# Mutating a nanobody against DPCD

Our target was DPCD, a protein from bony vertebrates. The site we looked at brought together helices, strands and loops, with a mixture of charged, polar and hydrophobic side chains.

Here is the target: MAVQSWSDVLKSSKKTALIHDGKRKIHYLFTDGKEMAEEYDLKTDELIVRKWRHKSTLGVQGSWLLEVGESLAGPVASLESDMIKENSSNPVFMRKDTKTSFQWRIRNLSYPKDVFSVSLDHSERCIIIKTSNKKYYKKFNIPDLDRSQLPLDDSALSFTHANNTLIVSYKKPEEILTFEQELLKELKKLKGSAEGDVDCKTQ

And here is the starting binder, a 116-residue nanobody: QLQLVESGGGLVQAGGSMRLSCAASGSVSGYYMGWHRQAPGKQRELVAAILGKNTYYDDSVKGRFTISRDNTKNTVYLQMNSLKVEDTAVYYCARRDYAVDYPRYWGQGTQVTVSS

Predicted structure:
């Protein structure tokens, strides 16, 4: 009946690894049947994709929900909206971290920089992006901080705008940096299958 | 599927106290748990929330309400003191999943009625 940390939850998951197309791909099966899939660039060790899938078949979708990476498909259930159709002129939201910061990019935002407001909503534990011209609004959480039960820090949040792209950054607290280094170290110990290696089964 | 069941509501005199409970069929530990309320003719509003050591309270209840949890019983509590007539509402327990910015799971609600 011990309270589990996020690190303990990850340790208790069944992990399989695959090296394919220059990426380390990790699949996690958690004890409650939830799944997570991650992709790391083999050369840089940067996280490219993190996505989630619920096990439940009782009216809950079995599709993957993207947390990190770029959505390339049509309408997909997202954290913010369902059934919204994209076109090339609409803002495109994606998350792509650096080693030291969580980062989100919103492309196709052709507004002057001074109309943007980027702030934290501490009660909802979300980042709020809005414009004074009222043409753009986006609300999203920082799941890594929620999973690690860490407070939000206004001083960690910043943004820039250039080339019609808004880049929002949140500096990773030391707890997150340490956790990510430890996790990657453990993931590299997993035996993986290389593309085209049909004779090699796991030991 | 996670189930949330609220209890502890009822009729109470203004100035009184009441404790609401939210029993979960799964873990509440490590999740953003909240109490919301909806008064007649009004929109549902967040009243209190807890994640780890982090708590939030709406200004209208700060100092009077306390959110807490018992991880071994998978239960979240709302202790309501110094109740006012304007606290009359249906109170809902909610849990937010890791990857979303809104509560994914809601209870059925429990009525709290504060009489003057």
């Amino acid at each position: 009946m011990a309270v589990q940390s996020w690190s303990d939850v990850l340790k208790s998951s069944k992990k399989t690894a695959l090296i394919h197309d220059g990426k380390r791909k990790i699949h996690y099966l958690f004890t409650d049947g939830k799944e997570m899939a991650e992709e790391y660039d083999l050369k840089t060790d940067e996280l490219i994709v993190r996505k989630w899938r619920h096990k439940s078949t009782l009216g809950v979708q079995g599709s993957w929900l993207l947390e990190v990476g770029e959505s390339l498909a049509g309408p997909v259930a997202s954290l913010e909206s369902d059934m919204i159709k994209e076109n090339s002129s609409n803002p495109v939201f994606m998350r792509k971290d650096t080693k030291t910061s969580f980062q989100w990019r919103i492309r196709n935002l052709s507004y002057p920089k001074d109309v943007f407001s980027v702030s934290l909503d501490h009660s909802e534990r979300c980042i709020i992006i809005k414009t004074s011209n009222k043409k753009y609004y986006k609300k999203f959480n920082i799941p890594d901080l929620d999973r690690s039960q860490l407070p939000l820090d206004d001083s960690a949040l910043s943004f820039t705008h250039a080339n019609n792209t808004l880049i929002v950054s949140y500096k990773k607290p030391e707890e997150i940096l340490t956790f990510e280094q430890e996790l990657l170290k453990e993931l590299k110990k997993l035996k993986g299958s290389a593309e085209g290696d049909v004779d090699c089964k796991t030991q | 599927q996670l189930q949330l069941v609220e209890s502890g509501g009822g009729l109470v005199q203004a100035g009184g106290s009441m404790r609401l409970s939210c029993a979960a069929s799964g873990s509440v530990s490590g999740y953003y748990m909240g109490w919301h309320r909806q008064a007649p003719g009004k929109q549902r509003e967040l009243v209190a929330a807890i994640l780890g050591k982090n708590t939030y309270y709406d200004d209208s209840v700060k100092g009077r309400f306390t959110i807490s949890r018992d991880n071994t019983k998978n239960t979240v509590y709302l202790q309501m003191n110094s109740l006012k007539v304007e606290d009359t509402a249906v109170y809902y327990c909610a849990r937010r999943d890791y990857a979303v910015d809104y509560p994914r799971y809601w209870g059925q609600g429990t009525q709290v009625t504060v009489s003057s």

Every structure and binding outcome here was computed, not measured. Numbering runs sequentially along each chain, without an antibody scheme. Each variant was made from the best design up to that point, which we'll call the template.

## Y32Q/G52T/R104N

Adding Y32Q/G52T/R104N was predicted to make binding much weaker. In the template, Tyr32 hydrogen-bonded to the target's Ser123 backbone and lay against Arg125, Gly52 grazed target Gln149, and Arg104 rested on target His54. The variant could not be placed reliably, so we couldn't single out a cause. The template stayed.

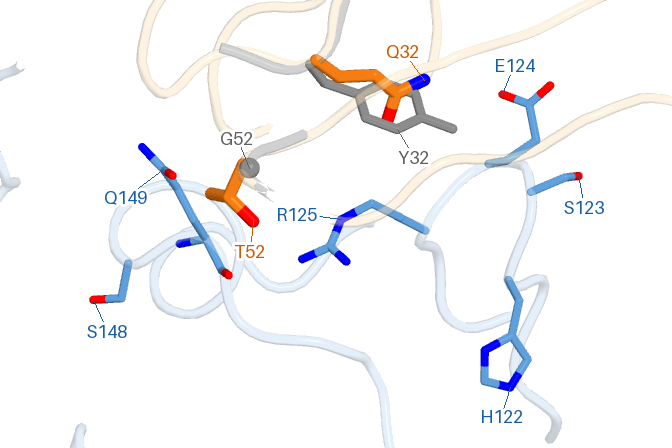
Y32Q/G52T overlaid on the template's pose near target Ser123, Arg125 and Gln149, with old side chains gray, new ones orange and target residues blue. Each close-up shows one of several predicted models, with close polar atoms joined by dashes; the text goes by what most predictions agree on, which may be fewer bonds.

## G30A/Y56W

Binding-wise, G30A/Y56W was modelled as impaired, and was dropped. Gly30 had brushed target Asp146 and Gln149, while Tyr56 leaned on target Ser123. Both mutations added bulk, so crowding was plausible, but there was no dependable pose to check.

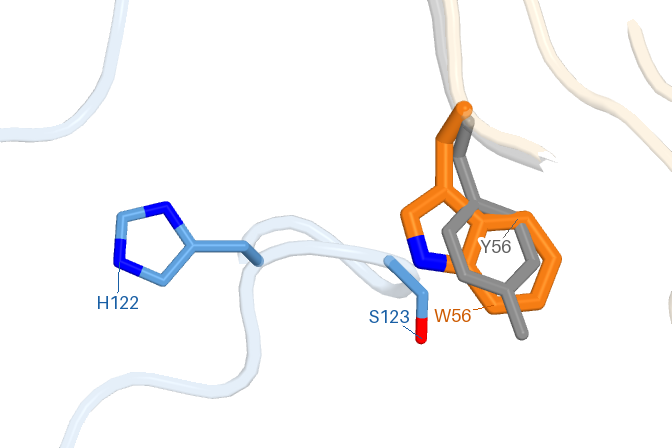
Y56W overlaid on the template's pose, beside target His122 and Ser123.

## Y32R/D101F/Y102R

Predicted binding for Y32R/D101F/Y102R seemed level with the template, which we kept. Arg32 preserved the hydrogen bond to target Ser123 but lost the packing on Arg125. Phe101 traded target Phe140 for Glu124, Cys126 and Lys139, and position 102 still lacked a steady partner. Elsewhere, Asp97 gained a salt bridge to target Lys34 while Val100 lost its backbone bond to target Asn141. Perhaps gains and losses cancelled.

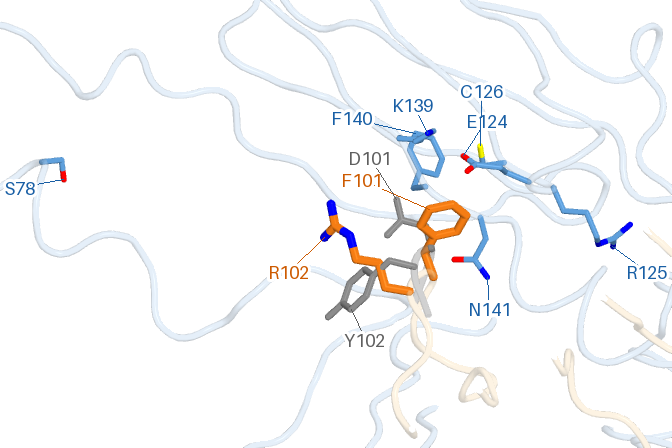
D101F/Y102R with target Glu124, Cys126, Lys139, Phe140 and Asn141.

## Y98E/Y105F

The binder bearing Y98E/Y105F was predicted to engage DPCD far less tightly, and was set aside. In CDR3, Tyr98 had packed against target Trp6 and Arg147, whereas Tyr105 only skimmed target His54. No trustworthy pose emerged, but exchanging a packed ring for a carboxylate looked the likelier cost.

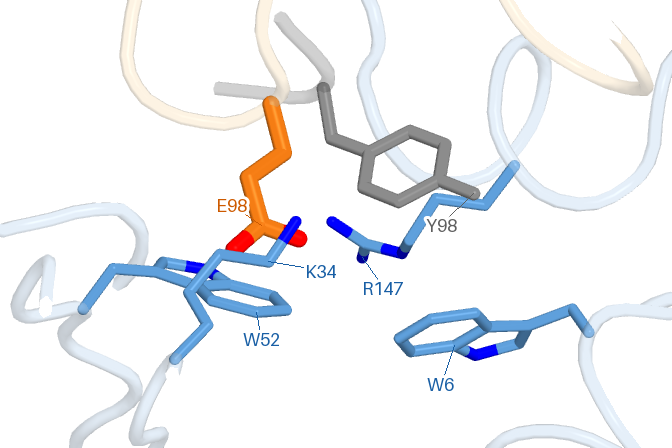
Y98E overlaid on the template's pose, among target Trp6, Lys34, Trp52 and Arg147.

## A99K/R104F

A99K/R104F yielded a looser binder in the prediction, so the template stood. Ala99 had sat against target Trp52, and Arg104 against target His54. A long, charged lysine may have fitted poorly where a methyl group had been, though the variant's placement was uncertain.

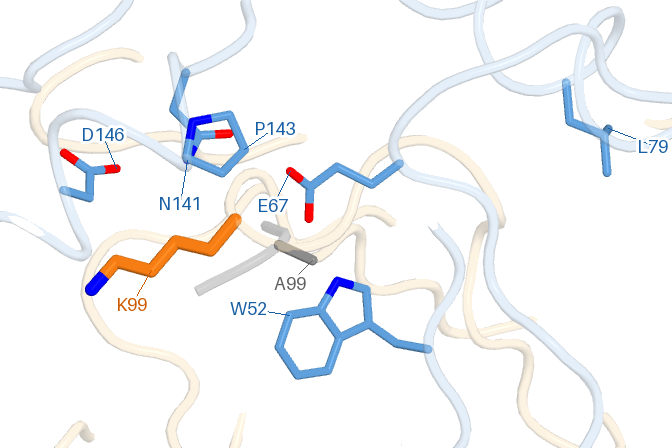
A99K with target Trp52, Glu67 and Pro143.

## N54Q/R104T

With N54Q/R104T in place, the nanobody was expected to bind much more tightly, and it became the template. Gln54, in CDR2, kept asparagine's contacts with the target's Gln149 backbone and Pro151, while Thr104 let go of target His54.

The new contacts lay elsewhere in CDR3. Asp97 formed a salt bridge with target Lys34, the Tyr98 backbone bonded to target Arg147, and Val100 met target Glu67. Val100 and Asp101 gave up their contacts around target Asn141. The shorter residue at 104 may have let the loop resettle, but neither mutation was tested alone.

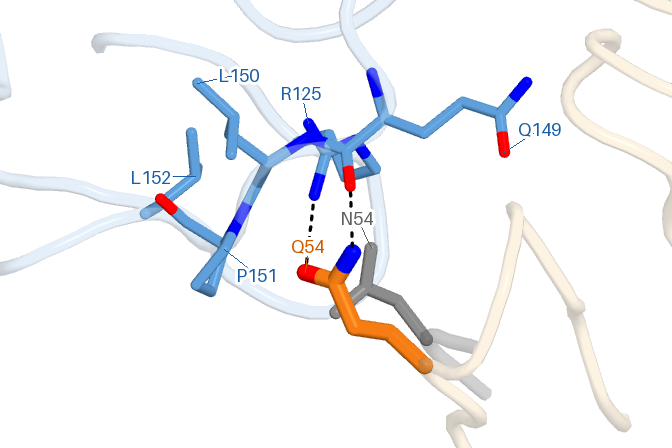
N54Q with target Gln149, Leu150 and Pro151.

## G30A/Y102F

Adding G30A/Y102F weakened computed binding sharply, and neither mutation was kept. Ala30 touched the target only lightly, as glycine had, and Ser29 gained a backbone bond to target Gln149. Phe102, however, lost tyrosine's packing on target His54. The hydroxyl may have mattered in this template, although G30A had now appeared in two impaired variants.

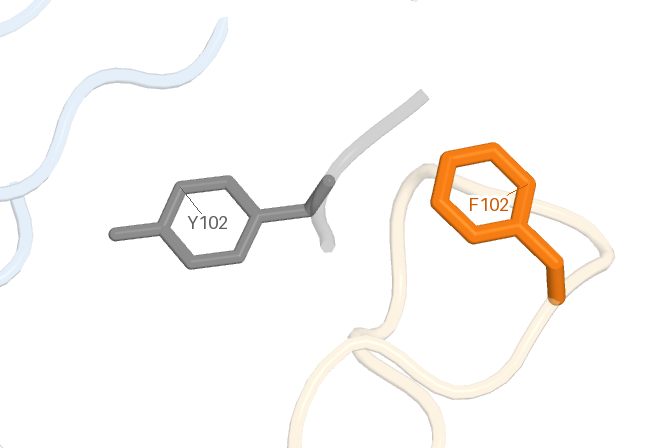
Y102F with the old binder overlaid on the new pose and no target residue near enough to draw.

## Y32R/L51F/A99P

In predicted binding, Y32R/L51F/A99P was severely impaired, and the template remained. Leu51 had nestled against target Arg125, Asp146 and Gln149, Tyr32 against target Arg125, and Ala99 against target Trp52. The variant found no convincing pose. Since Y32R had been tolerated in another background, suspicion fell more on phenylalanine's bulk or proline's rigidity.

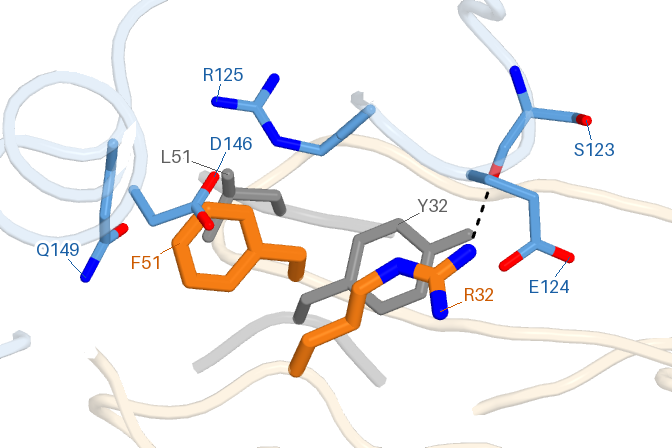
Y32R/L51F with target Ser123, Arg125, Asp146 and Gln149.

## G52S/A99G

Modelled binding strength for G52S/A99G seemed far below the template's, so we moved on without it. Serine added bulk near target Gln149, and glycine removed the methyl that met target Trp52. Either could also have altered a loop's shape, but the pose was too uncertain to tell.

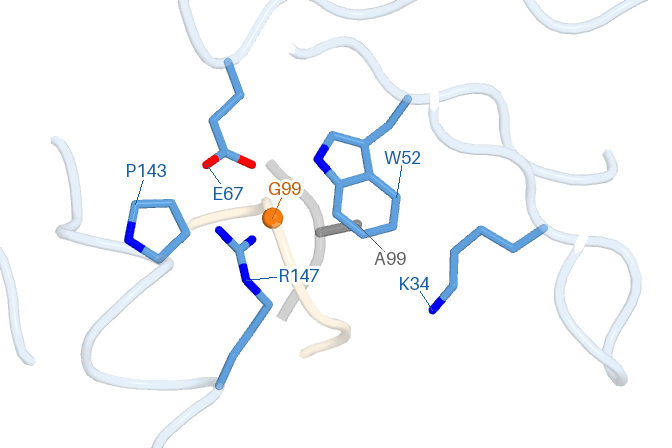
A99G with target Lys34, Trp52 and Glu67.

## S29G/Y98E

The binder bearing S29G/Y98E engaged DPCD far less tightly in the model, and was discarded. Position 29 remained peripheral. Glu98 made a salt bridge with target Lys34 but lost tyrosine's contacts with Trp6 and Arg147. The pose shifted, separating Leu51 from target Asp146 and Gln54 from target Pro151. Apparently a charge pair could not replace the ring.

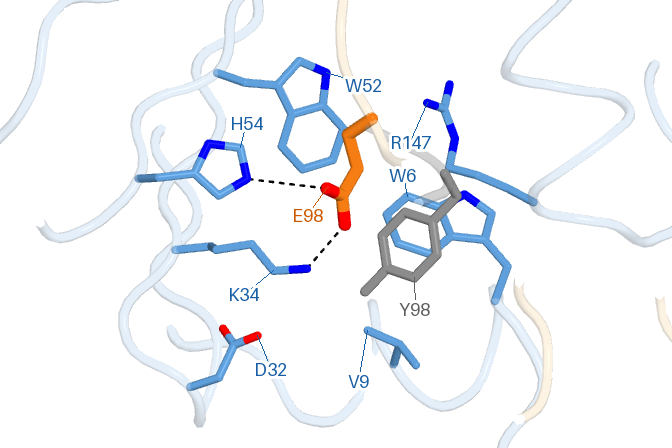
Y98E with target Trp6, Lys34, Trp52 and Arg147.

## D97S/Y98W

D97S/Y98W gave a much looser predicted binder, leaving the template unchanged. Serine removed the charge that had paired with target Lys34, and tryptophan needed more room where tyrosine had met target Trp6 and Arg147. Without a reliable pose, either explanation remained open.

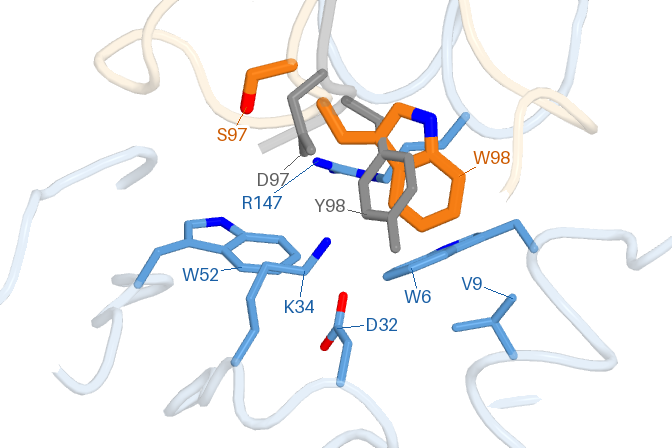
D97S/Y98W with target Trp6, Asp32, Lys34 and Arg147.

## Q54N/Y56G/V100P

Once it carried Q54N/Y56G/V100P, the nanobody was predicted to bind more tightly, and it became the template. Asn54 kept glutamine's contacts. Pro100 reached target Trp52 and Pro143 as well as Glu67, plausibly a good setting for a compact nonpolar ring. Gly56 nearly lost touch with target Ser123, but the Tyr57 backbone now bonded to that serine, and Tyr32 and Leu46 met target Glu124. Removing a bulky ring may have allowed a closer approach.

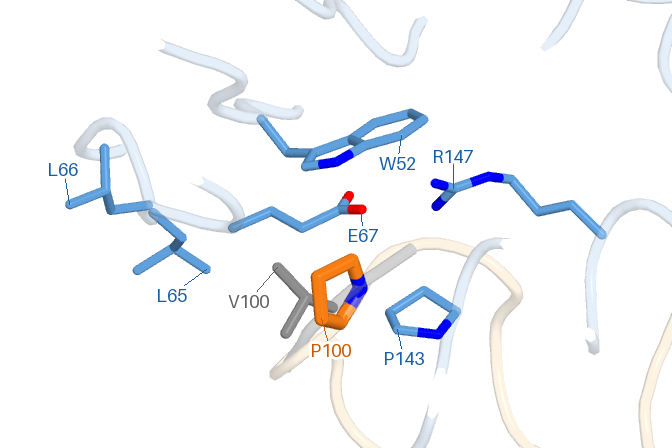
V100P with target Trp52, Glu67 and Pro143.

## N54L/D101G

Adding N54L/D101G was expected to tighten binding, and both mutations were carried forward. Leu54 gave up the hydrogen bond to target Gln149 and lay against Leu150 and Pro151, natural partners for a hydrophobic side chain. Gly101 only grazed target Leu65, much as aspartate had, though shedding the charge might also have helped.

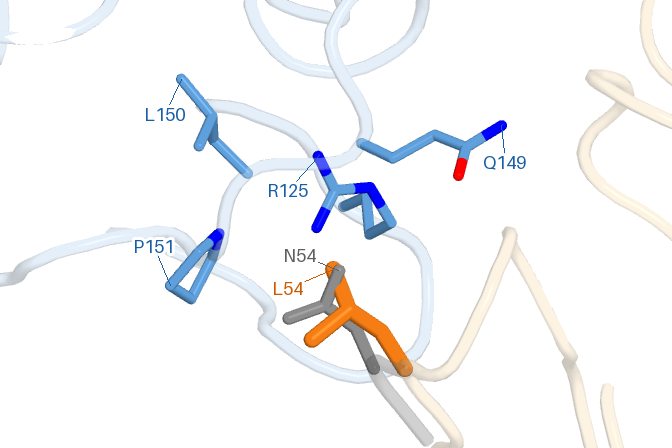
N54L with target Gln149, Leu150 and Pro151.

## L51Y/P100Y

Binding-wise, L51Y/P100Y was computed to be greatly impaired, and was not kept. The nanobody sat differently, with Tyr51 brushing target Met83 and Tyr100 against target Asn90 and Pro91, its backbone bonded to Lys135 and Tyr137. The larger rings may not have fitted the original site.

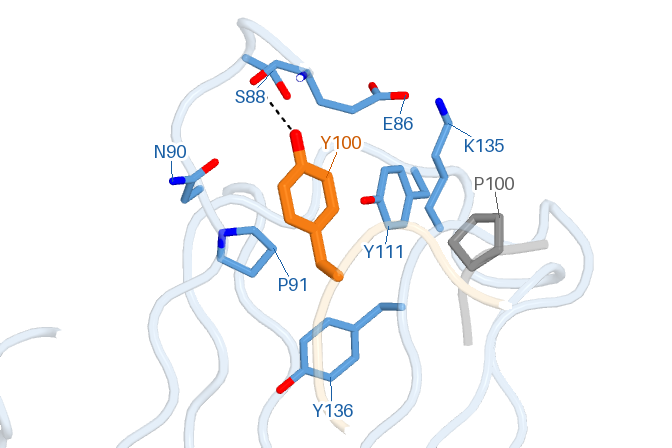
P100Y with the old binder overlaid on the new pose, near target Asn90, Pro91 and Lys135.

## Y32D/L54D/D97Y

Predicted affinity for Y32D/L54D/D97Y seemed far lower, and the template held. No credible pose appeared, but each mutation threatened a contact. Asp32 lacked the ring that had lain on target Glu124 and Arg125, Asp54 brought charge to the target's Leu150 patch, and Tyr97 could not form the salt bridge to target Lys34.

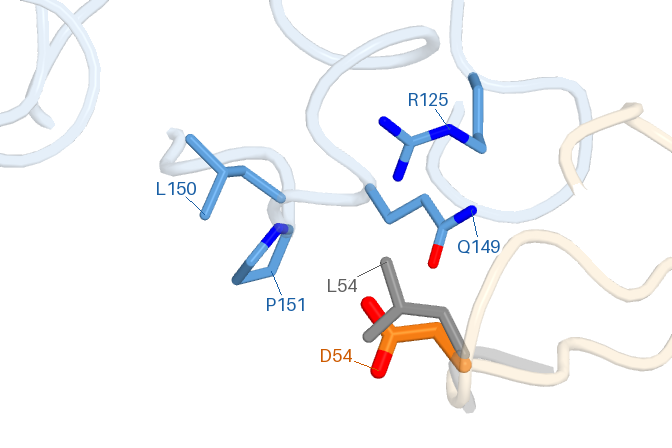
L54D overlaid on the template's pose, beside target Leu150 and Pro151.

## N54L/Y56G/V100P/D101G/R104T

The best design overall carried these five mutations, and its predicted binding was far better than the start's, with a confidently modelled interface.

Here is its sequence: QLQLVESGGGLVQAGGSMRLSCAASGSVSGYYMGWHRQAPGKQRELVAAILGKLTGYDDSVKGRFTISRDNTKNTVYLQMNSLKVEDTAVYYCARRDYAPGYPTYWGQGTQVTVSS

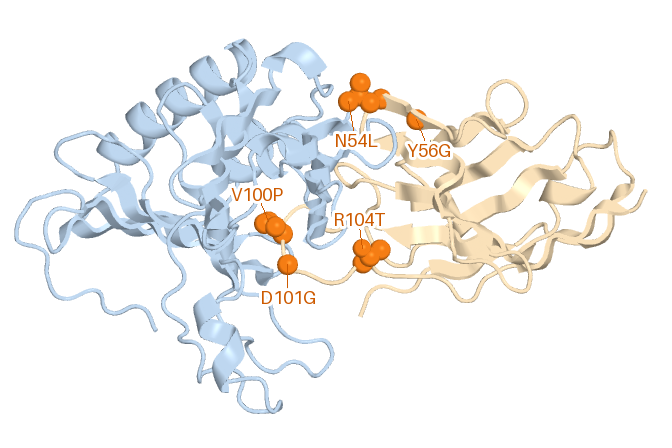
The whole final complex, with DPCD pale blue, the nanobody pale orange and side chains that differ from the start as orange spheres.

So what did DPCD want from a binder? In CDR3, the predictions favored an acid at 97 facing target Lys34, and tyrosine at 98, packed among target Trp6, Trp52 and Arg147 and hydrogen-bonded to Asp32. They favored compact nonpolar residues, Ala99 and Pro100, against target Trp52, and Tyr102 bonding to the backbone of target Arg53 and His54. Arg96 paired with target Asp146, but was never varied.

Outside CDR3, they favored Tyr32 on the target's Ser123 loop, leucine at 51 beside target Arg125, and a hydrophobic residue at 54 on target Leu150 and Pro151. Small residues at 56, 101 and 104 accompanied the gains.

Because mutations always came in groups, these preferences remained inferences. With that caution, the predictions argued against large rings at 51, losing the acid at 97, and replacing Gly30, Gly52, Tyr98 or Ala99.